# Nanobody design against cytochrome c oxidase subunit 6B1

The target is subunit 6B1 of mammalian cytochrome c oxidase, the terminal enzyme of the mitochondrial respiratory chain. The site is a helical surface that mixes nonpolar, polar and charged side chains.

Target sequence: MAEDMETKIKNYKTAPFDSRFPNQNQTRNCWQNYLDFHRCQKAMTAKGGDISVCEWYQRVYQSLCPTSWVTDWDEQRAEGTFPGKI

Starting nanobody: QVQLQESGGGLVQAGGSLRLSCAASGRTIDDFFMGWFRQAPGKEREFVATIYGGGGSTYYTDSVKGRFTISRDNAKNTVYLQMNSLKPDDTAVYYCAAHPNYFKIRSGSEGGGYWGQGTQVTVSS

Numbering runs sequentially along each chain, rather than by an antibody scheme. All structures and binding outcomes here are computed, not measured. Each design is compared with the parent, the best design up to that point. Mutations are always in the nanobody.

## 1. Phe32Trp, Tyr59Trp

Phe32Trp in CDR1 and Tyr59Trp in CDR2 improve predicted binding. The larger ring at 32 keeps contact with target Ala78 and also reaches Asp74, while Trp59 rests on target Ile51 as tyrosine did. Among other shifts, binder Asp31 gains a salt bridge to target Arg77, and binder Asn101 a hydrogen bond to target Tyr61. Either mutation could be responsible, and both pass into the new parent.

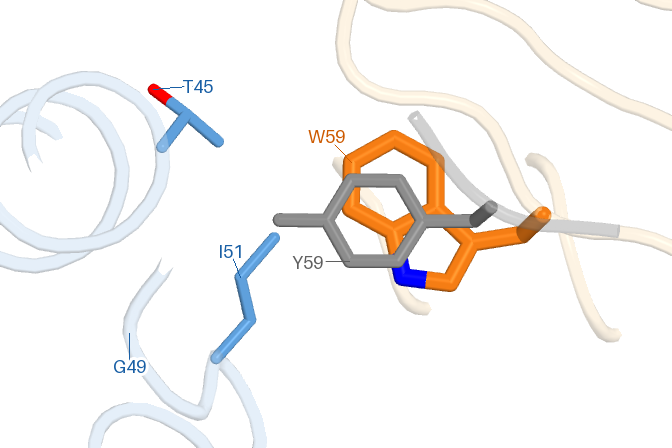
Tyr59Trp beside target Thr45, Gly49 and Ile51, with the old side chain gray, the new one orange and the target blue. Throughout, dashed lines are the polar contacts of just the one model drawn; only those that persist from model to model count as bonds in the text.

## 2. Arg27His, Tyr52Gln, Asn101Tyr

With Arg27His, Tyr52Gln and Asn101Tyr, predicted affinity is far lower, and the model finds no reliable pose. In the parent, Arg27 forms a salt bridge with target Glu79, Tyr52 touches target Thr45, and Asn101 sits against target Phe37 and Tyr61. All three CDRs change at once, so the cause is unresolved.

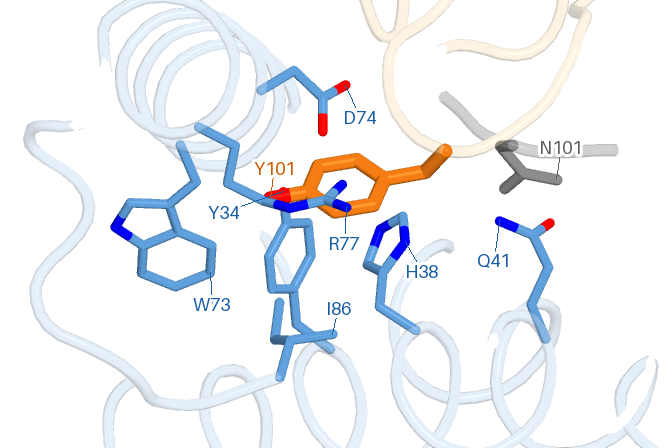
Asn101Tyr overlaid on the parent's pose, near target His38, Gln41 and Arg77.

## 3. Tyr102Asp

Tyr102Asp in CDR3 is expected to hurt badly, leaving no convincing complex. Tyr102 lies against target Ile51 and hydrogen-bonds through its backbone to target Gln41. Aspartate could in principle keep that bond, so the likelier problem is a short, charged group replacing a ring on a nonpolar surface.

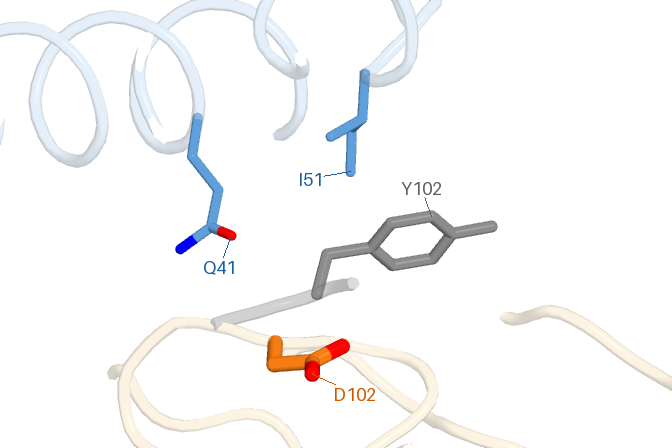
Tyr102Asp overlaid on the parent's pose, with target Gln41 and Ile51.

## 4. Lys104Asp, Gly112Ser

The CDR3 pair Lys104Asp and Gly112Ser reduces predicted binding. Asp104 hydrogen-bonds to target Gln62, where lysine made a packing contact, and Ser112 loses glycine's faint touch on target Thr71 and Asp74. The new bond brings no net gain, perhaps because the charge reversal or the loss of a flexible glycine costs more.

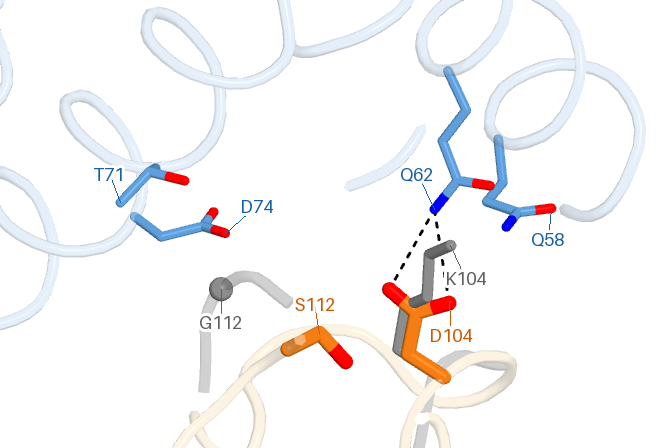
Lys104Asp and Gly112Ser with target Gln58, Gln62, Thr71 and Asp74.

## 5. Tyr52Trp, Pro100His, Asn101Ser

Combining Tyr52Trp, Pro100His and Asn101Ser makes the nanobody much less likely to bind, by the model, with no dependable placement. The parent's Pro100 touches target Asp74 and bonds through its backbone to Gln41. Losing its rigidity may disturb CDR3, though serine may also fall short of target Tyr61, or tryptophan crowd Thr45.

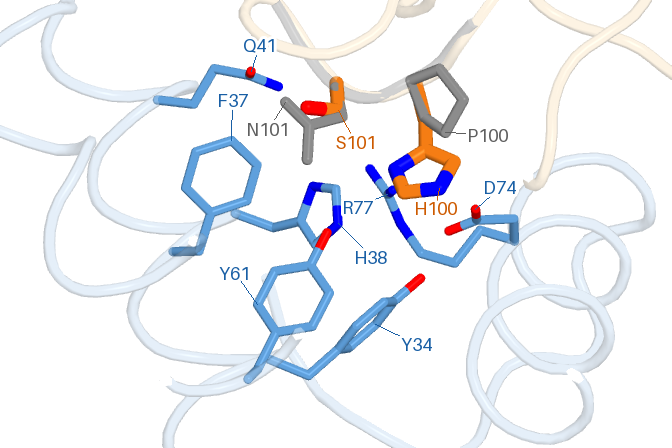
Pro100His and Asn101Ser overlaid on the parent's pose, near target Phe37, Gln41, Tyr61 and Asp74.

## 6. Trp32Tyr

Trp32Tyr leaves predicted binding essentially unchanged. Tyrosine only grazes target Ala78, whereas tryptophan covered it and Asp74. Binder Asp31 loses its salt bridge, but binder Arg27 gains one with target Glu75, which may compensate. The parent keeps Trp32.

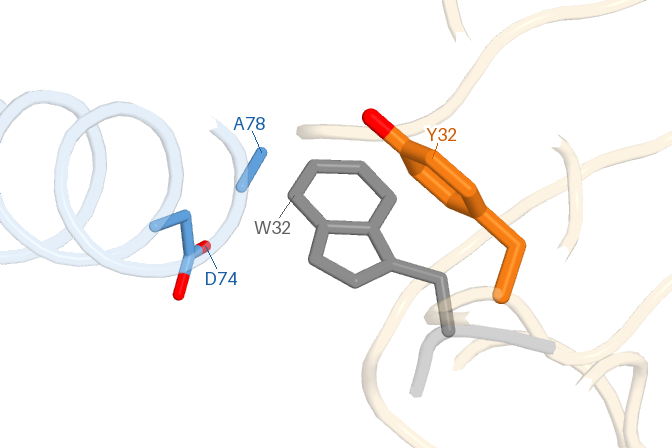
Trp32Tyr beside target Asp74 and Ala78.

## 7. Phe33Tyr

Predicted affinity is lower with Phe33Tyr in CDR1. The ring still meets target Gln41 and Ile51, but a hydrogen bond replaces its packing against Thr45. A hydroxyl must shed water to enter an interface, and this bond may not repay the cost.

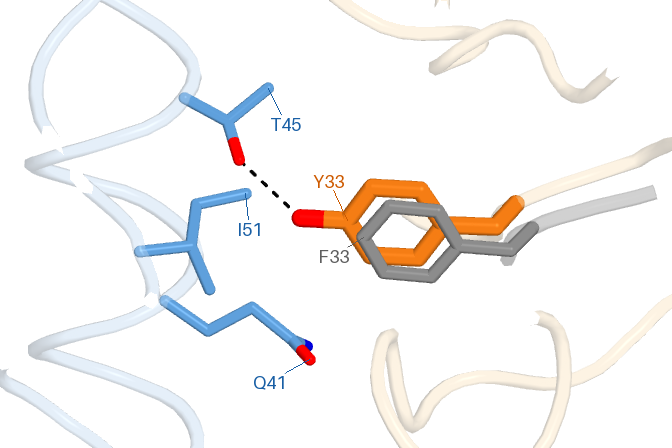
Phe33Tyr among target Gln41, Thr45 and Ile51.

## 8. Phe103Leu, Gly112Asn

Phe103Leu with Gly112Asn sharply reduces predicted binding, and no trustworthy pose emerges. Phe103 in CDR3 nestles among target Phe37, Ile51, Ser52, Cys54, Glu55 and Gln58. Leucine is hydrophobic too, but probably cannot cover that area as a flat ring does. The loss of Gly112 may contribute.

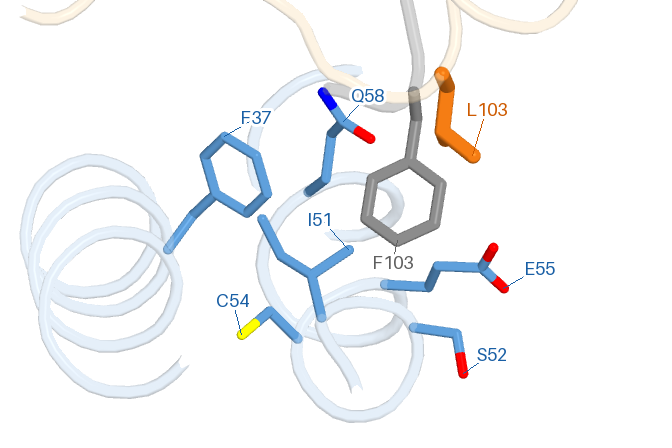
Phe103Leu with target Phe37, Ile51, Cys54 and Gln58.

## 9. Trp59Tyr, Tyr114Arg

Trp59Tyr and Tyr114Arg leave predicted affinity about level. Either ring at 59 contacts target Ile51. Arg114 in CDR3 forms a salt bridge with target Glu75, which tyrosine only brushed. The bridge may be worth little at the edge of the site, or the two mutations may cancel. Neither is kept.

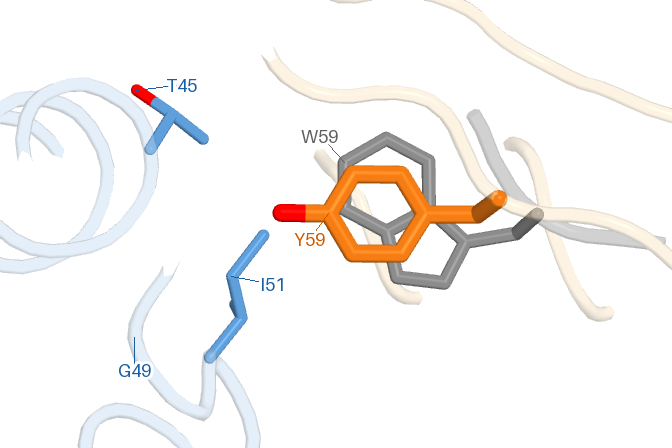
Trp59Tyr beside target Thr45, Gly49 and Ile51.

## 10. Thr28Phe, Asn101Ile

Thr28Phe and Asn101Ile are expected to hurt severely; the model cannot settle on a pose. Thr28 in CDR1 has only slight contact with target Ala78, while Asn101 hydrogen-bonds to target Tyr61. Isoleucine cannot make that side-chain bond, a plausible cause, although the bulk added at 28 could also matter.

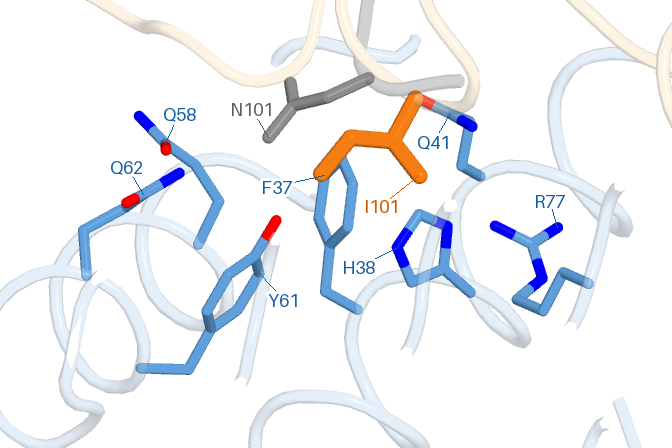
Asn101Ile overlaid on the parent's pose, near target Phe37, Gln58 and Tyr61.

## 11. Trp32Phe, Tyr102Phe

With Trp32Phe and Tyr102Phe, the design is less likely to bind, by the model. Phe102 preserves tyrosine's contacts with target Gln41 and Ile51. Phe32 keeps target Ala78 but loses Asp74, and the bridge from binder Asp31 to target Arg77 disappears. This partly undoes design 1 and points toward position 32, without excluding a role for the hydroxyl at 102.

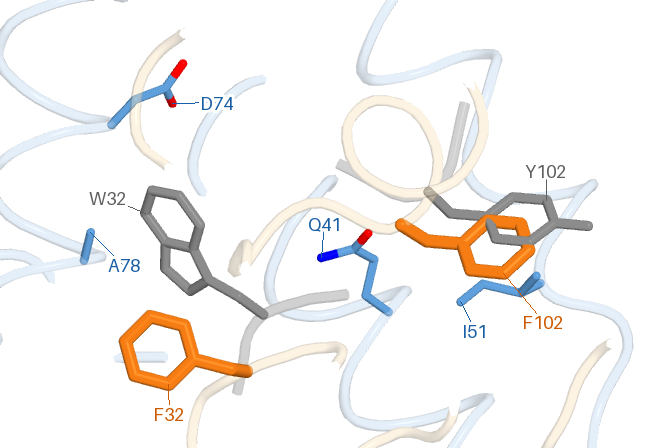
Tyr102Phe and Trp32Phe with target Gln41, Ile51, Asp74 and Ala78.

## 12. Phe33Asn

Phe33Asn alone lowers predicted affinity drastically and yields no credible complex. A small amide replaces the ring that spanned target Gln41, Thr45 and Ile51. Together with design 7, this suggests that the position needs both bulk and a nonpolar tip.

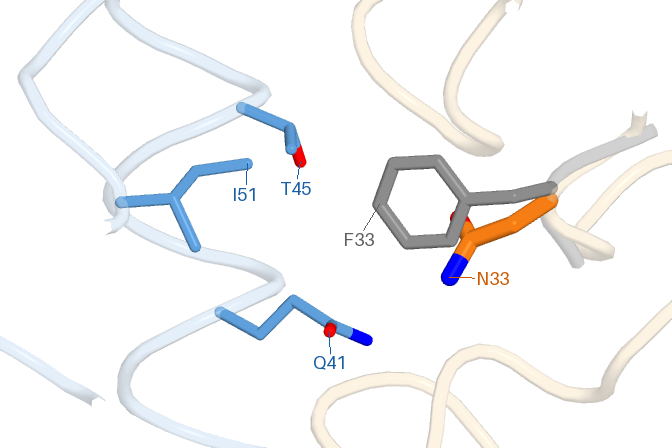
Phe33Asn overlaid on the parent's pose, with target Gln41, Thr45 and Ile51.

## 13. Arg27Lys, Tyr52Asn, Ser57Glu

Predicted binding is greatly reduced by Arg27Lys, Tyr52Asn and Ser57Glu, with no reliable pose to inspect. Lysine retains the charge that paired with target Glu79. The CDR2 mutations are more radical, removing a ring from target Thr45 and adding a charge nearby, but their separate effects are unknown.

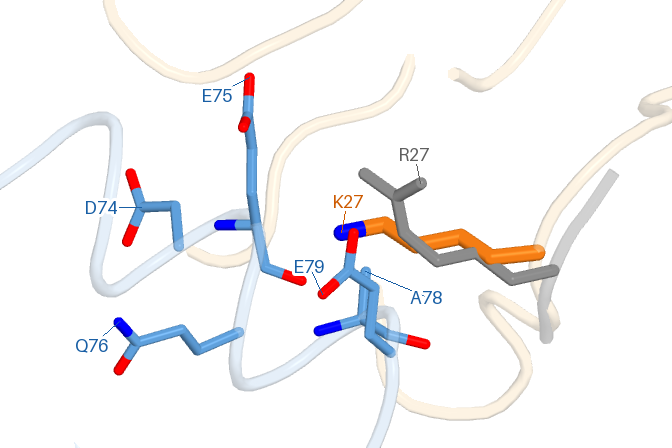
Arg27Lys overlaid on the parent's pose, near target Glu75, Ala78 and Glu79.

## 14. Thr28Met, Phe103Gln

Thr28Met and Phe103Gln make binding far less likely, by the model, and the placement becomes uncertain. Thr28 is marginal to the interface, whereas Phe103 has broad contact around target Phe37 and Cys54. As in design 8, losing that ring is the likelier cause, here with a polar amide in its place.

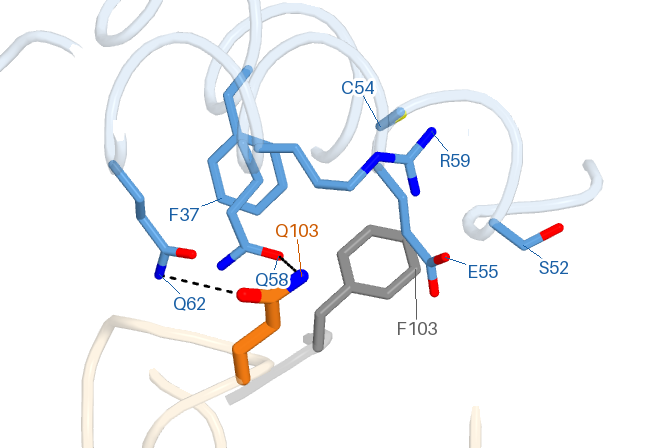
Phe103Gln with target Phe37, Cys54, Glu55 and Gln58.

## 15. Arg27Tyr, Trp32Tyr, Gly54Asn

Predicted affinity is higher with Arg27Tyr, Trp32Tyr and Gly54Asn. Tyr27 gives up the salt bridge but still lies against target Ala78 and Glu79. Tyr32 contacts target Ala78 and hydrogen-bonds to the backbone of Asp74. Position 54 in CDR2 makes no lasting target contact before or after. Since Trp32Tyr alone was neutral, the gain probably depends on its companions. All three enter the new parent.

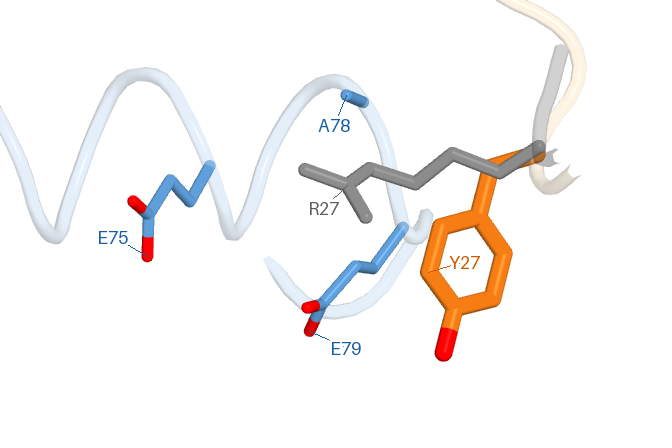
Arg27Tyr beside target Glu75, Ala78 and Glu79.

## 16. Tyr27Ala, Tyr32Asp, Tyr52Phe

Tyr27Ala, Tyr32Asp and Tyr52Phe cut predicted binding steeply, leaving no well-defined complex. Both CDR1 rings on target Ala78 are gone, and Asp32 brings a negative charge toward target Asp74. These seem likelier causes than the hydroxyl removed at 52, near target Thr45.

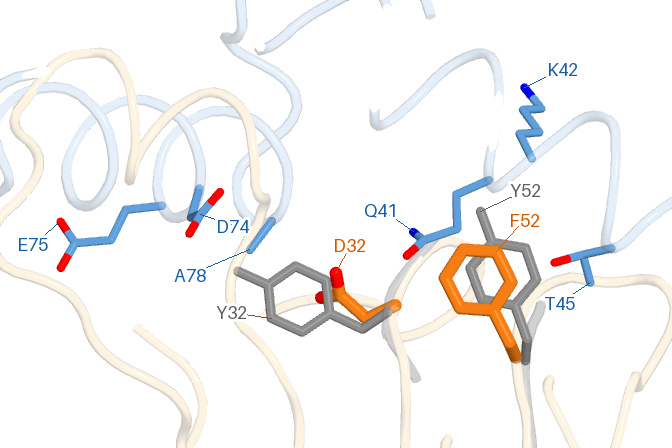
Tyr52Phe and Tyr32Asp overlaid on the parent's pose, near target Thr45, Asp74 and Ala78.

## 17. Ile29Leu

Ile29Leu in CDR1 is expected to help. Isoleucine rests against target Ala78 and leucine only skims it, so the contacts do not explain the gain. Moving the side chain's branch point may let the loop settle differently. This design becomes the parent.

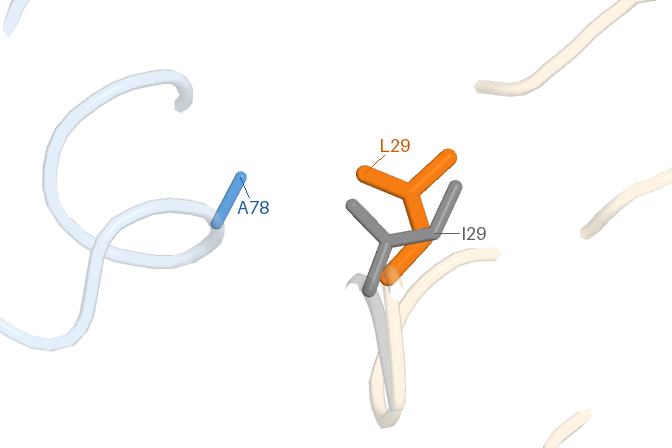
Ile29Leu beside target Ala78.

## 18. Tyr27Arg

Restoring arginine with Tyr27Arg gives much lower predicted affinity. In this parent, Tyr27 lies against target Ala78 and Glu79 and hydrogen-bonds to Glu79. Arginine touches Ala78 and bonds to its backbone but loses Glu79, and binder Tyr32 loses its bond to target Asp74. This single mutation shows Tyr27 matters in the present loop, perhaps partly by steadying Tyr32.

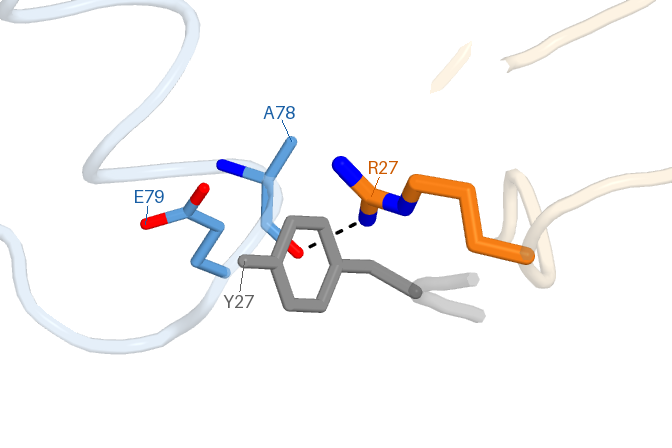
Tyr27Arg beside target Ala78 and Glu79.

## 19. Tyr27Ser, Pro100Val, Phe103Glu

Tyr27Ser, Pro100Val and Phe103Glu are expected to hurt greatly, and the model offers no firm pose. Serine removes the ring on target Ala78 and Glu79, valine replaces the proline against target His38 and Asp74, and glutamate puts a like charge near target Glu55. Any of these could contribute.

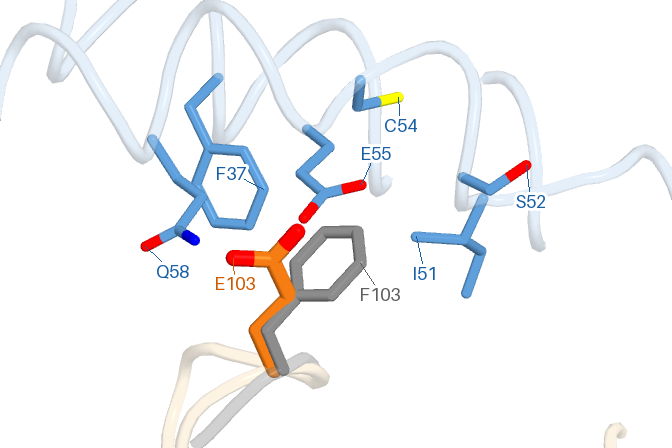
Phe103Glu overlaid on the parent's pose, near target Phe37, Ile51 and Glu55.

## The resulting nanobody

Design 17 is the best overall, carrying Arg27Tyr, Ile29Leu, Phe32Tyr, Gly54Asn and Tyr59Trp. Its predicted binding is much improved over the start, though the modelled interface is only moderately certain.

Final sequence: QVQLQESGGGLVQAGGSLRLSCAASGYTLDDYFMGWFRQAPGKEREFVATIYGNGGSTWYTDSVKGRFTISRDNAKNTVYLQMNSLKPDDTAVYYCAAHPNYFKIRSGSEGGGYWGQGTQVTVSS

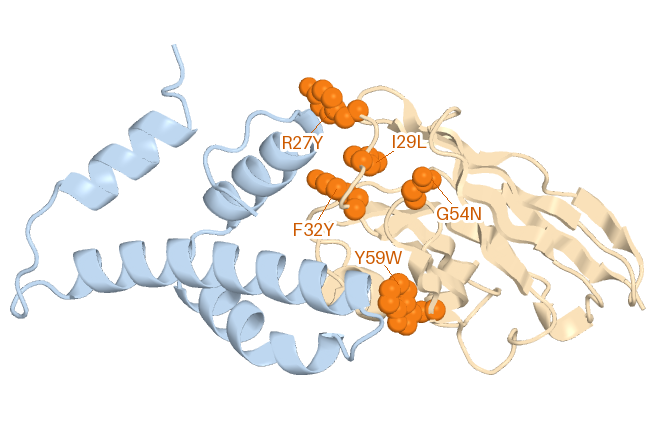
The final complex, with the target pale blue, the nanobody pale orange and side chains that differ from the start as orange spheres.

## What the predictions favor

The predictions favor aromatic rings over the target surface around Phe37, Thr45 and Ile51: binder Phe33, Tyr102 and Phe103. Single mutations support the first two, while the case for Phe103 rests on combinations. Binder Tyr52 on target Thr45 and a ring at 59 on target Ile51 flank this core. Binder Pro100 and Asn101, which hydrogen-bond to target Gln41 and Tyr61, also look worth keeping, although neither they nor Tyr52 are changed alone.

Along target Asp74 to Glu79, the model prefers binder Tyr27 and Tyr32, which combine packing with hydrogen bonds, together with Leu29. Binder Asp31 supplies a salt bridge to target Arg77.

The predictions argue against small polar or charged replacements for the core rings, a hydroxyl at 33, and arginine at 27 in the final loop. A new hydrogen bond or salt bridge does not by itself signal higher predicted affinity on this target.